# Minibinder variants against TsaE

The target is the bacterial tRNA threonylcarbamoyladenosine biosynthesis protein TsaE.

Target sequence: MDVTFTTDSDRQTIELGREFGRLLKPGDVVCLYGELGSGKTTFIKGIASALDIDEDEITSASFVIIAEHEGRFPLYHIDLYRVEGEDALFETGLYEYLDGDGISVVEWAERLNGDCSFEVTIEIVEGEKRRIIFKGPERVLSRLKPVDKEVL

Starting binder: DEELLREAERALRRGDAERFARAAEEYVRRLAERAGRHGGSDEALEVEAEEAAAMFRARIPQVLGVRPRVADGRITLVIRVRMRSPILVLLLTV

Predicted starting complex, target first:
Amino acid sequence: MDVTFTTDSDRQTIELGREFGRLLKPGDVVCLYGELGSGKTTFIKGIASALDIDEDEITSASFVIIAEHEGRFPLYHIDLYRVEGEDALFETGLYEYLDGDGISVVEWAERLNGDCSFEVTIEIVEGEKRRIIFKGPERVLSRLKPVDKEVL
Amino acid sequence: DEELLREAERALRRGDAERFARAAEEYVRRLAERAGRHGGSDEALEVEAEEAAAMFRARIPQVLGVRPRVADGRITLVIRVRMRSPILVLLLTV
């Protein structure tokens, strides 16, 4: 099932991420796509907040490939930008996180060799406006409610 | 290079992952240079990478694990560290 939302600001992108995060459960793998600056980190701050993790803990640095956060469930923020090839993927230990008892959010998921529970694509429309496309199980995505879209 | 290890530890205490990475990379580079890089095979680099990993584990309390690897004349370290709140896994290539 594909579901598409439009956000007009970073705050709305965080809010959508929070609503999506409320639907996630341990073992879920979210594959996150979008060019640099599209708002992936902003969206992840939303997911983190749904898990009672401070948004300010979510940061981005190219040499950090996994950040483990503790909230209602563990959140594993994975960025594969620097990881090239199957051997490098295996050496990171990332599969132990994907198979673990936390929620994994994977940036640069094109490099991942494995199944995603959800795929999320963030596209820049203009300025701060974003188009966010969710792919995943209909049973879950049908419950996703755009907080600001229905009001606007 | 004792000062680099102290700088790396201070960087983690201050939550500065970039400064940690730079100090760690410089430490490893200096060890590799002492191994005689011109005559340094991957095997010789492996000895230096293991020494660096041992020093990081021993001298930097926030280091939770280090996995060194050498391939194609390059040293790669996967370093798991406690950075204030989150645990970070870093990929450093020297």

All structures and outcomes here are predictions from a model, and none has been checked by experiment.

## Round 1: His87 and Trp89

The binder takes histidine in place of Ile87, which rests against target Glu68, and tryptophan in place of Val89, which touches target Ile65 and Ile66. Predicted affinity is lower than at the start. The backbone hydrogen bonds to those residues persist, and Trp89 also reaches target Glu68, Thr92 and Tyr97, so the contacts do not explain the drop.

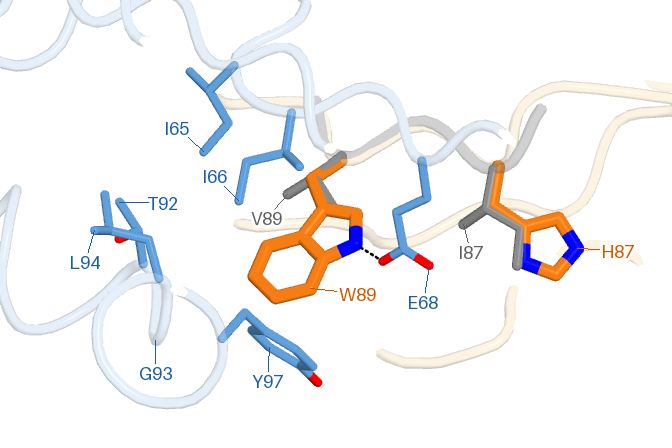
Trp89 and His87 near target Ile65, Ile66, Glu68 and Tyr97, with old side chains gray, new ones orange and target residues blue. Each close-up shows one of several predicted models, with close polar atoms joined by dashes; the discussion ignores those that don't recur across predictions.

## Round 2: Tyr17 and Ser21

The binder's second helix gets tyrosine in place of Ala17 and serine in place of Ala21; both alanines touch target Phe63. By the model, binding is less likely. Ser21 still meets the ring, but binder Tyr17 and Leu90 do not, suggesting disturbed packing.

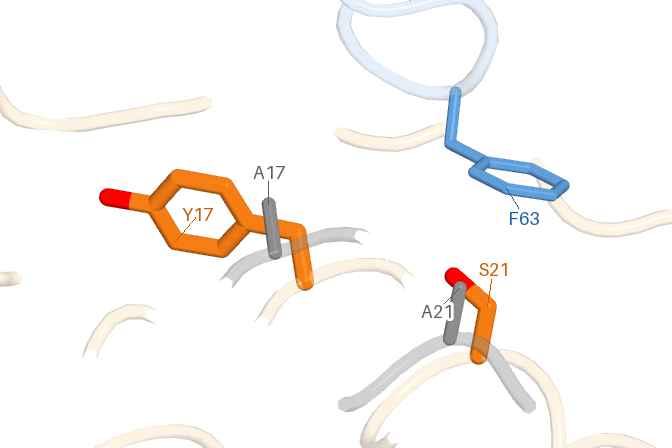
Tyr17 and Ser21 with target Phe63.

## Round 3: Gly86 and Arg91

Glycine goes in place of Pro86, a loop residue against target His69, and arginine in place of Leu91, which contacts target Ile65. Predicted affinity falls, so the start remains the current lead. Arg91 keeps the leucine's contacts, but Gly86 leaves His69, and binder Ser85 loses its hydrogen bond to target Glu57. The loop may be too flexible.

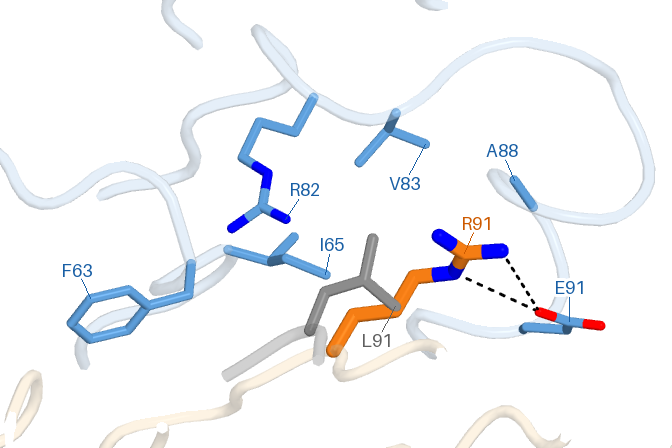
Arg91 with target Phe63, Ile65, Arg82 and Val83.

## Round 4: Phe90

The single mutation is phenylalanine in place of Leu90, which lies against target Phe63 and Val64 from the binder's third strand. Predicted affinity is higher, and this becomes the current lead. Phe90 keeps both partners, while target Phe63 trades binder Ala17 and Glu18 for Leu92. An aromatic ring probably fits this hydrophobic patch better.

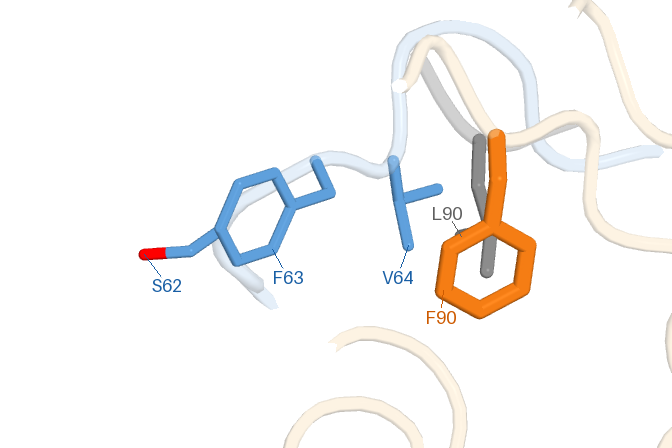
Phe90 with target Ser62, Phe63 and Val64.

## Round 5: Asp18 and Gly21

The second helix receives aspartate in place of Glu18, now without a stable contact, and glycine in place of Ala21, which touches target Phe63. The model finds binding more likely, and both are carried forward. Asp18 meets target Ala61 and hydrogen-bonds to the backbone of target Ser62. Gly21 only grazes Phe63, which binder Glu25 now reaches. Shorter residues may let the helix settle better, though neither mutation is tested alone.

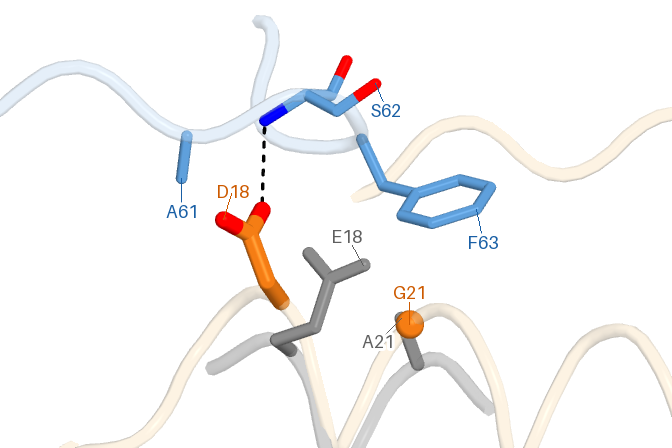
Asp18 and Gly21 with target Ala61, Ser62 and Phe63.

## Round 6: Lys21 and His80

This round puts lysine in place of Gly21, beside target Phe63, and histidine in place of Arg80, the second strand's salt-bridge partner for target Glu68. Predicted affinity is far lower. The bridge disappears, Lys21 presses on Phe63, and binder Asp18 loses its hydrogen bond. Lost charge pairing and crowding could both contribute.

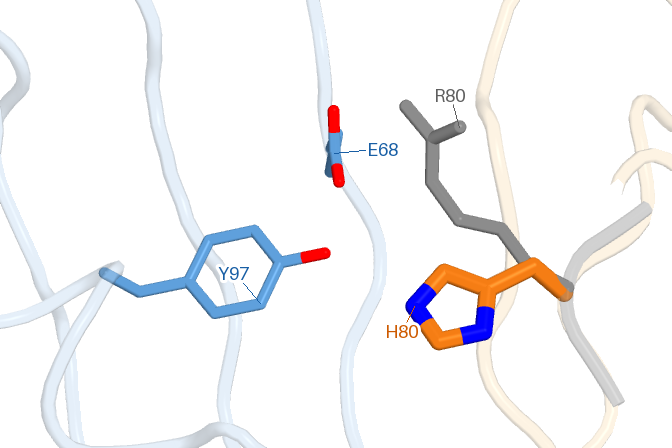
His80 with target Glu68 and Tyr97.

## Round 7: Met77 and Gly84

The mutations are methionine in place of Leu77, on the second strand, and glycine in place of Arg84, in a loop; neither original residue consistently touches the target. Predicted affinity rises, and both join the current lead. The new residues make no lasting target contact either, leaving the gain unexplained.

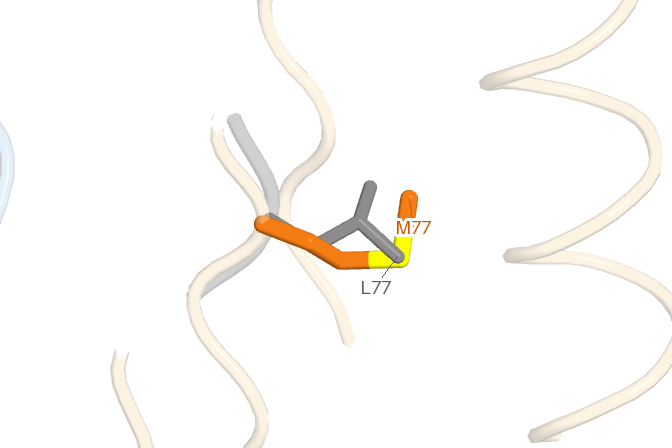
Met77, with no target residue near enough to draw.

## Round 8: Trp21 and Val90

Tryptophan comes in place of Gly21, which skims target Phe63, and valine in place of Phe90, which covers target Phe63 and Val64. The variant is less likely to bind, by the model. Both new residues touch Phe63, but binder Asp18 loses its hydrogen bond, as it does alongside Lys21. Bulk at position 21 may displace the helix, and Val90 offers less surface.

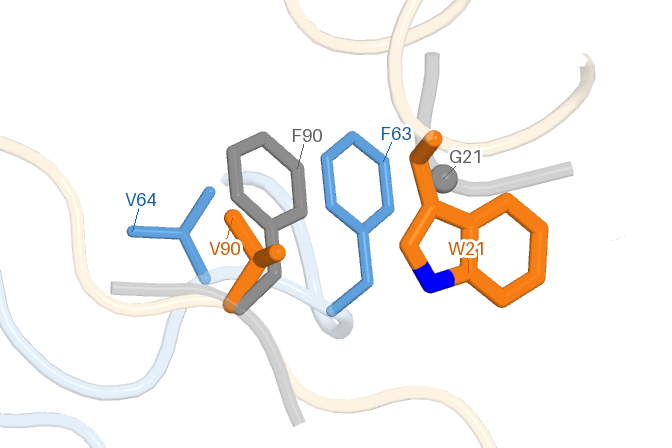
Val90 and Trp21 with target Phe63 and Val64.

## Round 9: Trp22 and Asn86

The binder has tryptophan in place of Arg22, which leans on target Phe63, and asparagine in place of Pro86, which touches target Glu57 and His69. Predicted affinity drops. Trp22 hardly reaches the ring, and although Asn86 hydrogen-bonds to His69, binder Ser85 releases Glu57. Either loss may matter.

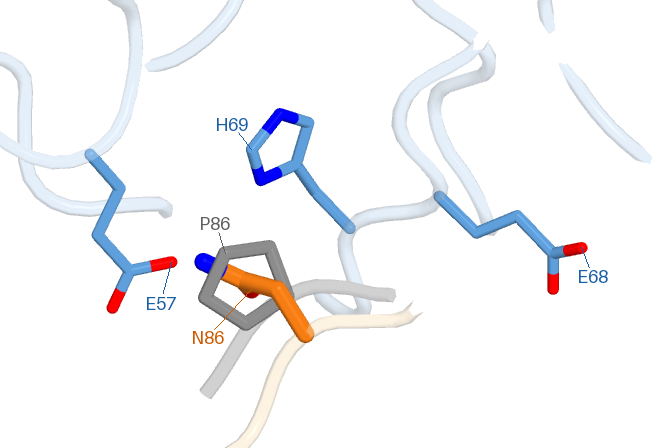
Asn86 with target Glu57, Glu68 and His69.

## Round 10: Arg85 and Val87

Arginine stands in place of Ser85, hydrogen-bonded to target Glu57, and valine in place of Ile87, paired with target Glu68. Predicted affinity is about the same, and neither is kept. Val87 preserves the pairing, while Arg85 forms salt bridges with target Asp54 and Glu57, perhaps too exposed to add much.

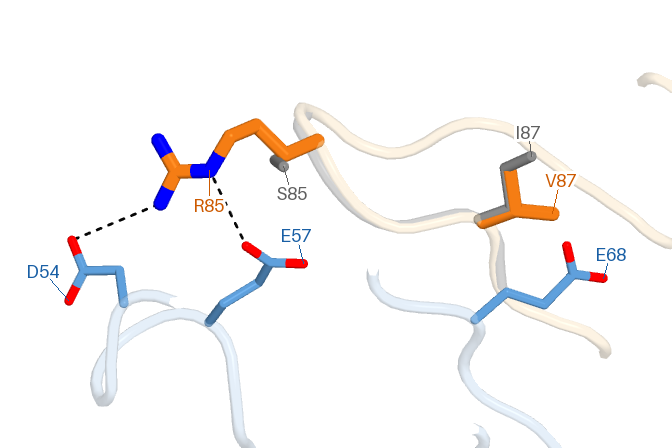
Val87 and Arg85 with target Asp54, Glu57 and Glu68.

## Round 11: His86

Histidine in place of Pro86 alone alters the loop's contact with target Glu57 and His69. The model rates binding less likely. His86 merely brushes target Glu57 and Glu68, and binder Ser85 again loses its hydrogen bond. Proline's rigidity probably holds this loop in position.

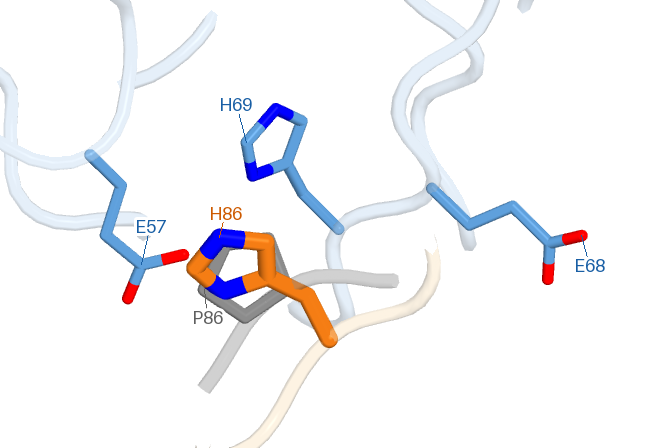
His86 with target Glu57, Glu68 and His69.

## Round 12: Glu22 and Gln25

The second helix takes glutamate in place of Arg22 and glutamine in place of Glu25. Both originals touch target Phe63, and Glu25 forms a salt bridge with target Arg82. Predicted affinity barely moves, so the current lead stays. The bridge goes but both ring contacts survive, suggesting that packing matters more than charge here.

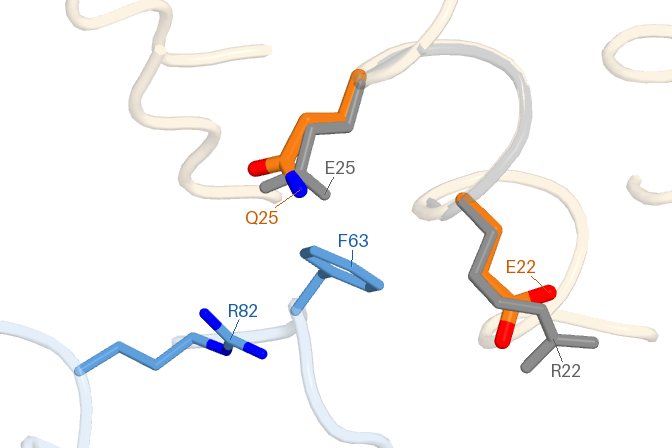
Gln25 and Glu22 with target Phe63 and Arg82.

## Round 13: Gln25 and Lys86

Glutamine in place of Glu25, the partner of target Phe63 and Arg82, now accompanies lysine in place of Pro86, against target Glu57 and His69. Binding is much less likely, by the model. Gln25 loses both partners. Lys86 keeps the proline's contacts and bonds to the Glu57 backbone, yet binder Ser85 loses its hydrogen bond. The helix and loop disruptions may add up.

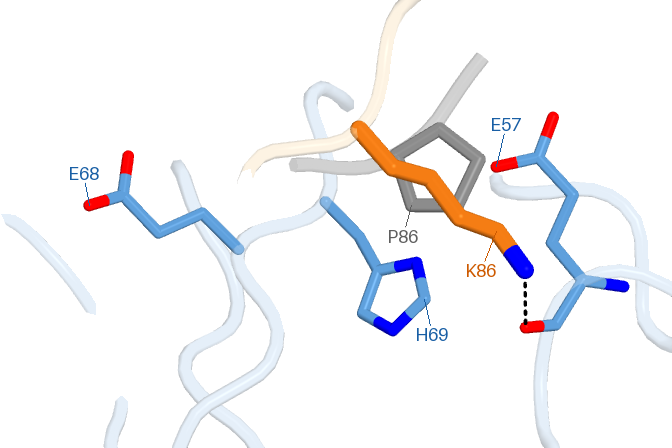
Lys86 with target Glu57, Glu68 and His69.

## Round 14: Thr86 and Val91

Threonine goes in place of Pro86, beside target Glu57 and His69, and valine in place of Leu91, which now spans target Ile65, Arg82 and Val83. Predicted affinity is far lower. Thr86 makes only glancing contacts, binder Ser85 loses its bond, and Val91 appears too short to reach Arg82 and Val83.

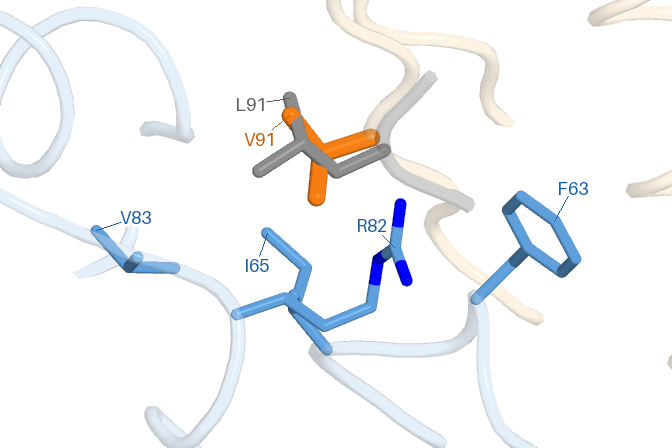
Val91 with target Phe63, Ile65, Arg82 and Val83.

## Round 15: Lys85 and Val88

This variant carries lysine in place of Ser85, bonded to target Glu57, and valine in place of Leu88, which sits on target Val64 and Ala67. By the model, it is less likely to bind. Lys85 touches Glu57 without a hydrogen bond, and the shorter Val88 misses Ala67; either could account for the decline.

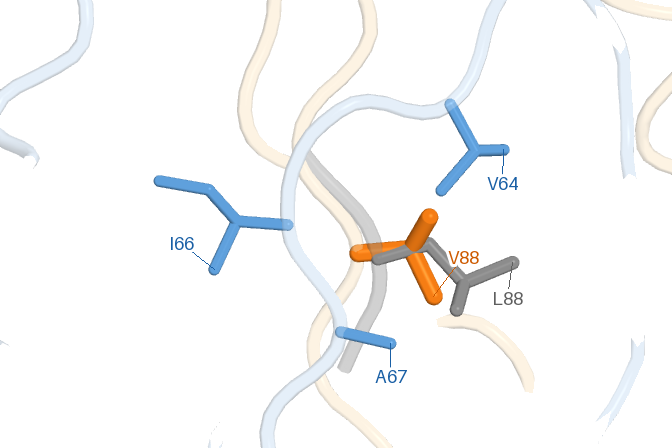
Val88 with target Val64, Ile66 and Ala67.

## Round 16: Asn18 and Met69

The binder gets asparagine in place of Asp18, which contacts target Ala61 and Ser62, and methionine in place of Arg69, the first strand's salt-bridge partner for target Glu91. Predicted affinity is essentially unchanged, and neither is adopted. Asn18 retains the hydrogen bond to Ser62 and Met69 still touches Glu91, so these charges seem dispensable.

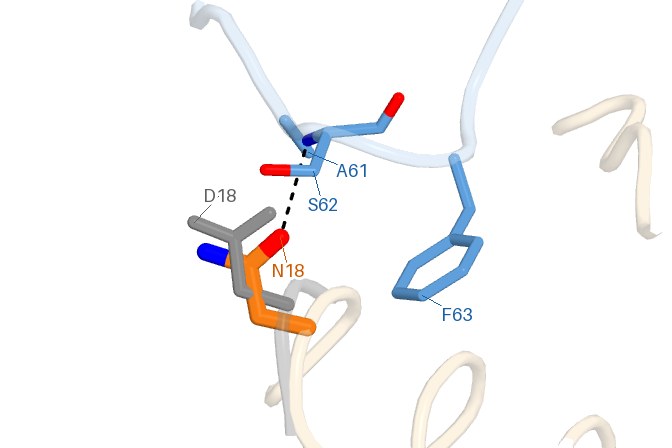
Asn18 with target Ala61, Ser62 and Phe63.

## Round 17: Arg18 and Ile89

Arginine enters in place of Asp18, next to target Ala61 and Ser62, and isoleucine in place of Val89, on target Ile65 and Ile66. The result is lower predicted affinity. Ile89 keeps the same contacts, while Arg18 bonds to Ser62 but loses the backbone bond and the Ala61 contact. Either residue may be too large.

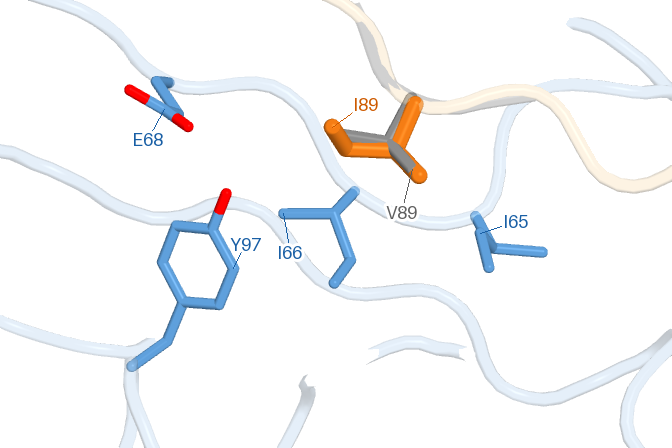
Ile89 with target Ile65, Ile66, Glu68 and Tyr97.

## The resulting design

The best design comes from round 7 and carries Asp18, Gly21, Met77, Gly84 and Phe90. Its predicted affinity is far higher than the start's, and its interface is modelled with confidence.

Final binder: DEELLREAERALRRGDADRFGRAAEEYVRRLAERAGRHGGSDEALEVEAEEAAAMFRARIPQVLGVRPRVADGRITMVIRVRMGSPILVFLLTV

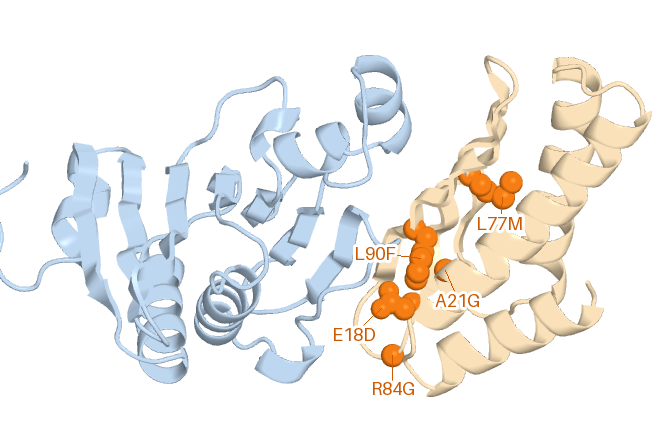
The final complex, with the target pale blue, the binder pale orange and side chains that differ from the start as orange spheres.

The predictions favor a binder strand whose residues 87, 89 and 91 pair through the backbone with target Phe63 to Glu68. Its preferred side chains are hydrophobic: leucine at 88 and 91, compact valine at 89 and phenylalanine at 90. On the binder helix beside target Phe63, they favor glycine at 21 and a short hydrogen-bonding residue at 18.

Binder Pro86 is worth keeping, as are probably the bond from position 85 to target Glu57 and the bridge from Arg80 to target Glu68. Charges at binder positions 22, 25 and 69 look negotiable. Mostly on the evidence of paired mutations, the model disfavors bulk at 17, 21 or 89 and shortening of either strand leucine.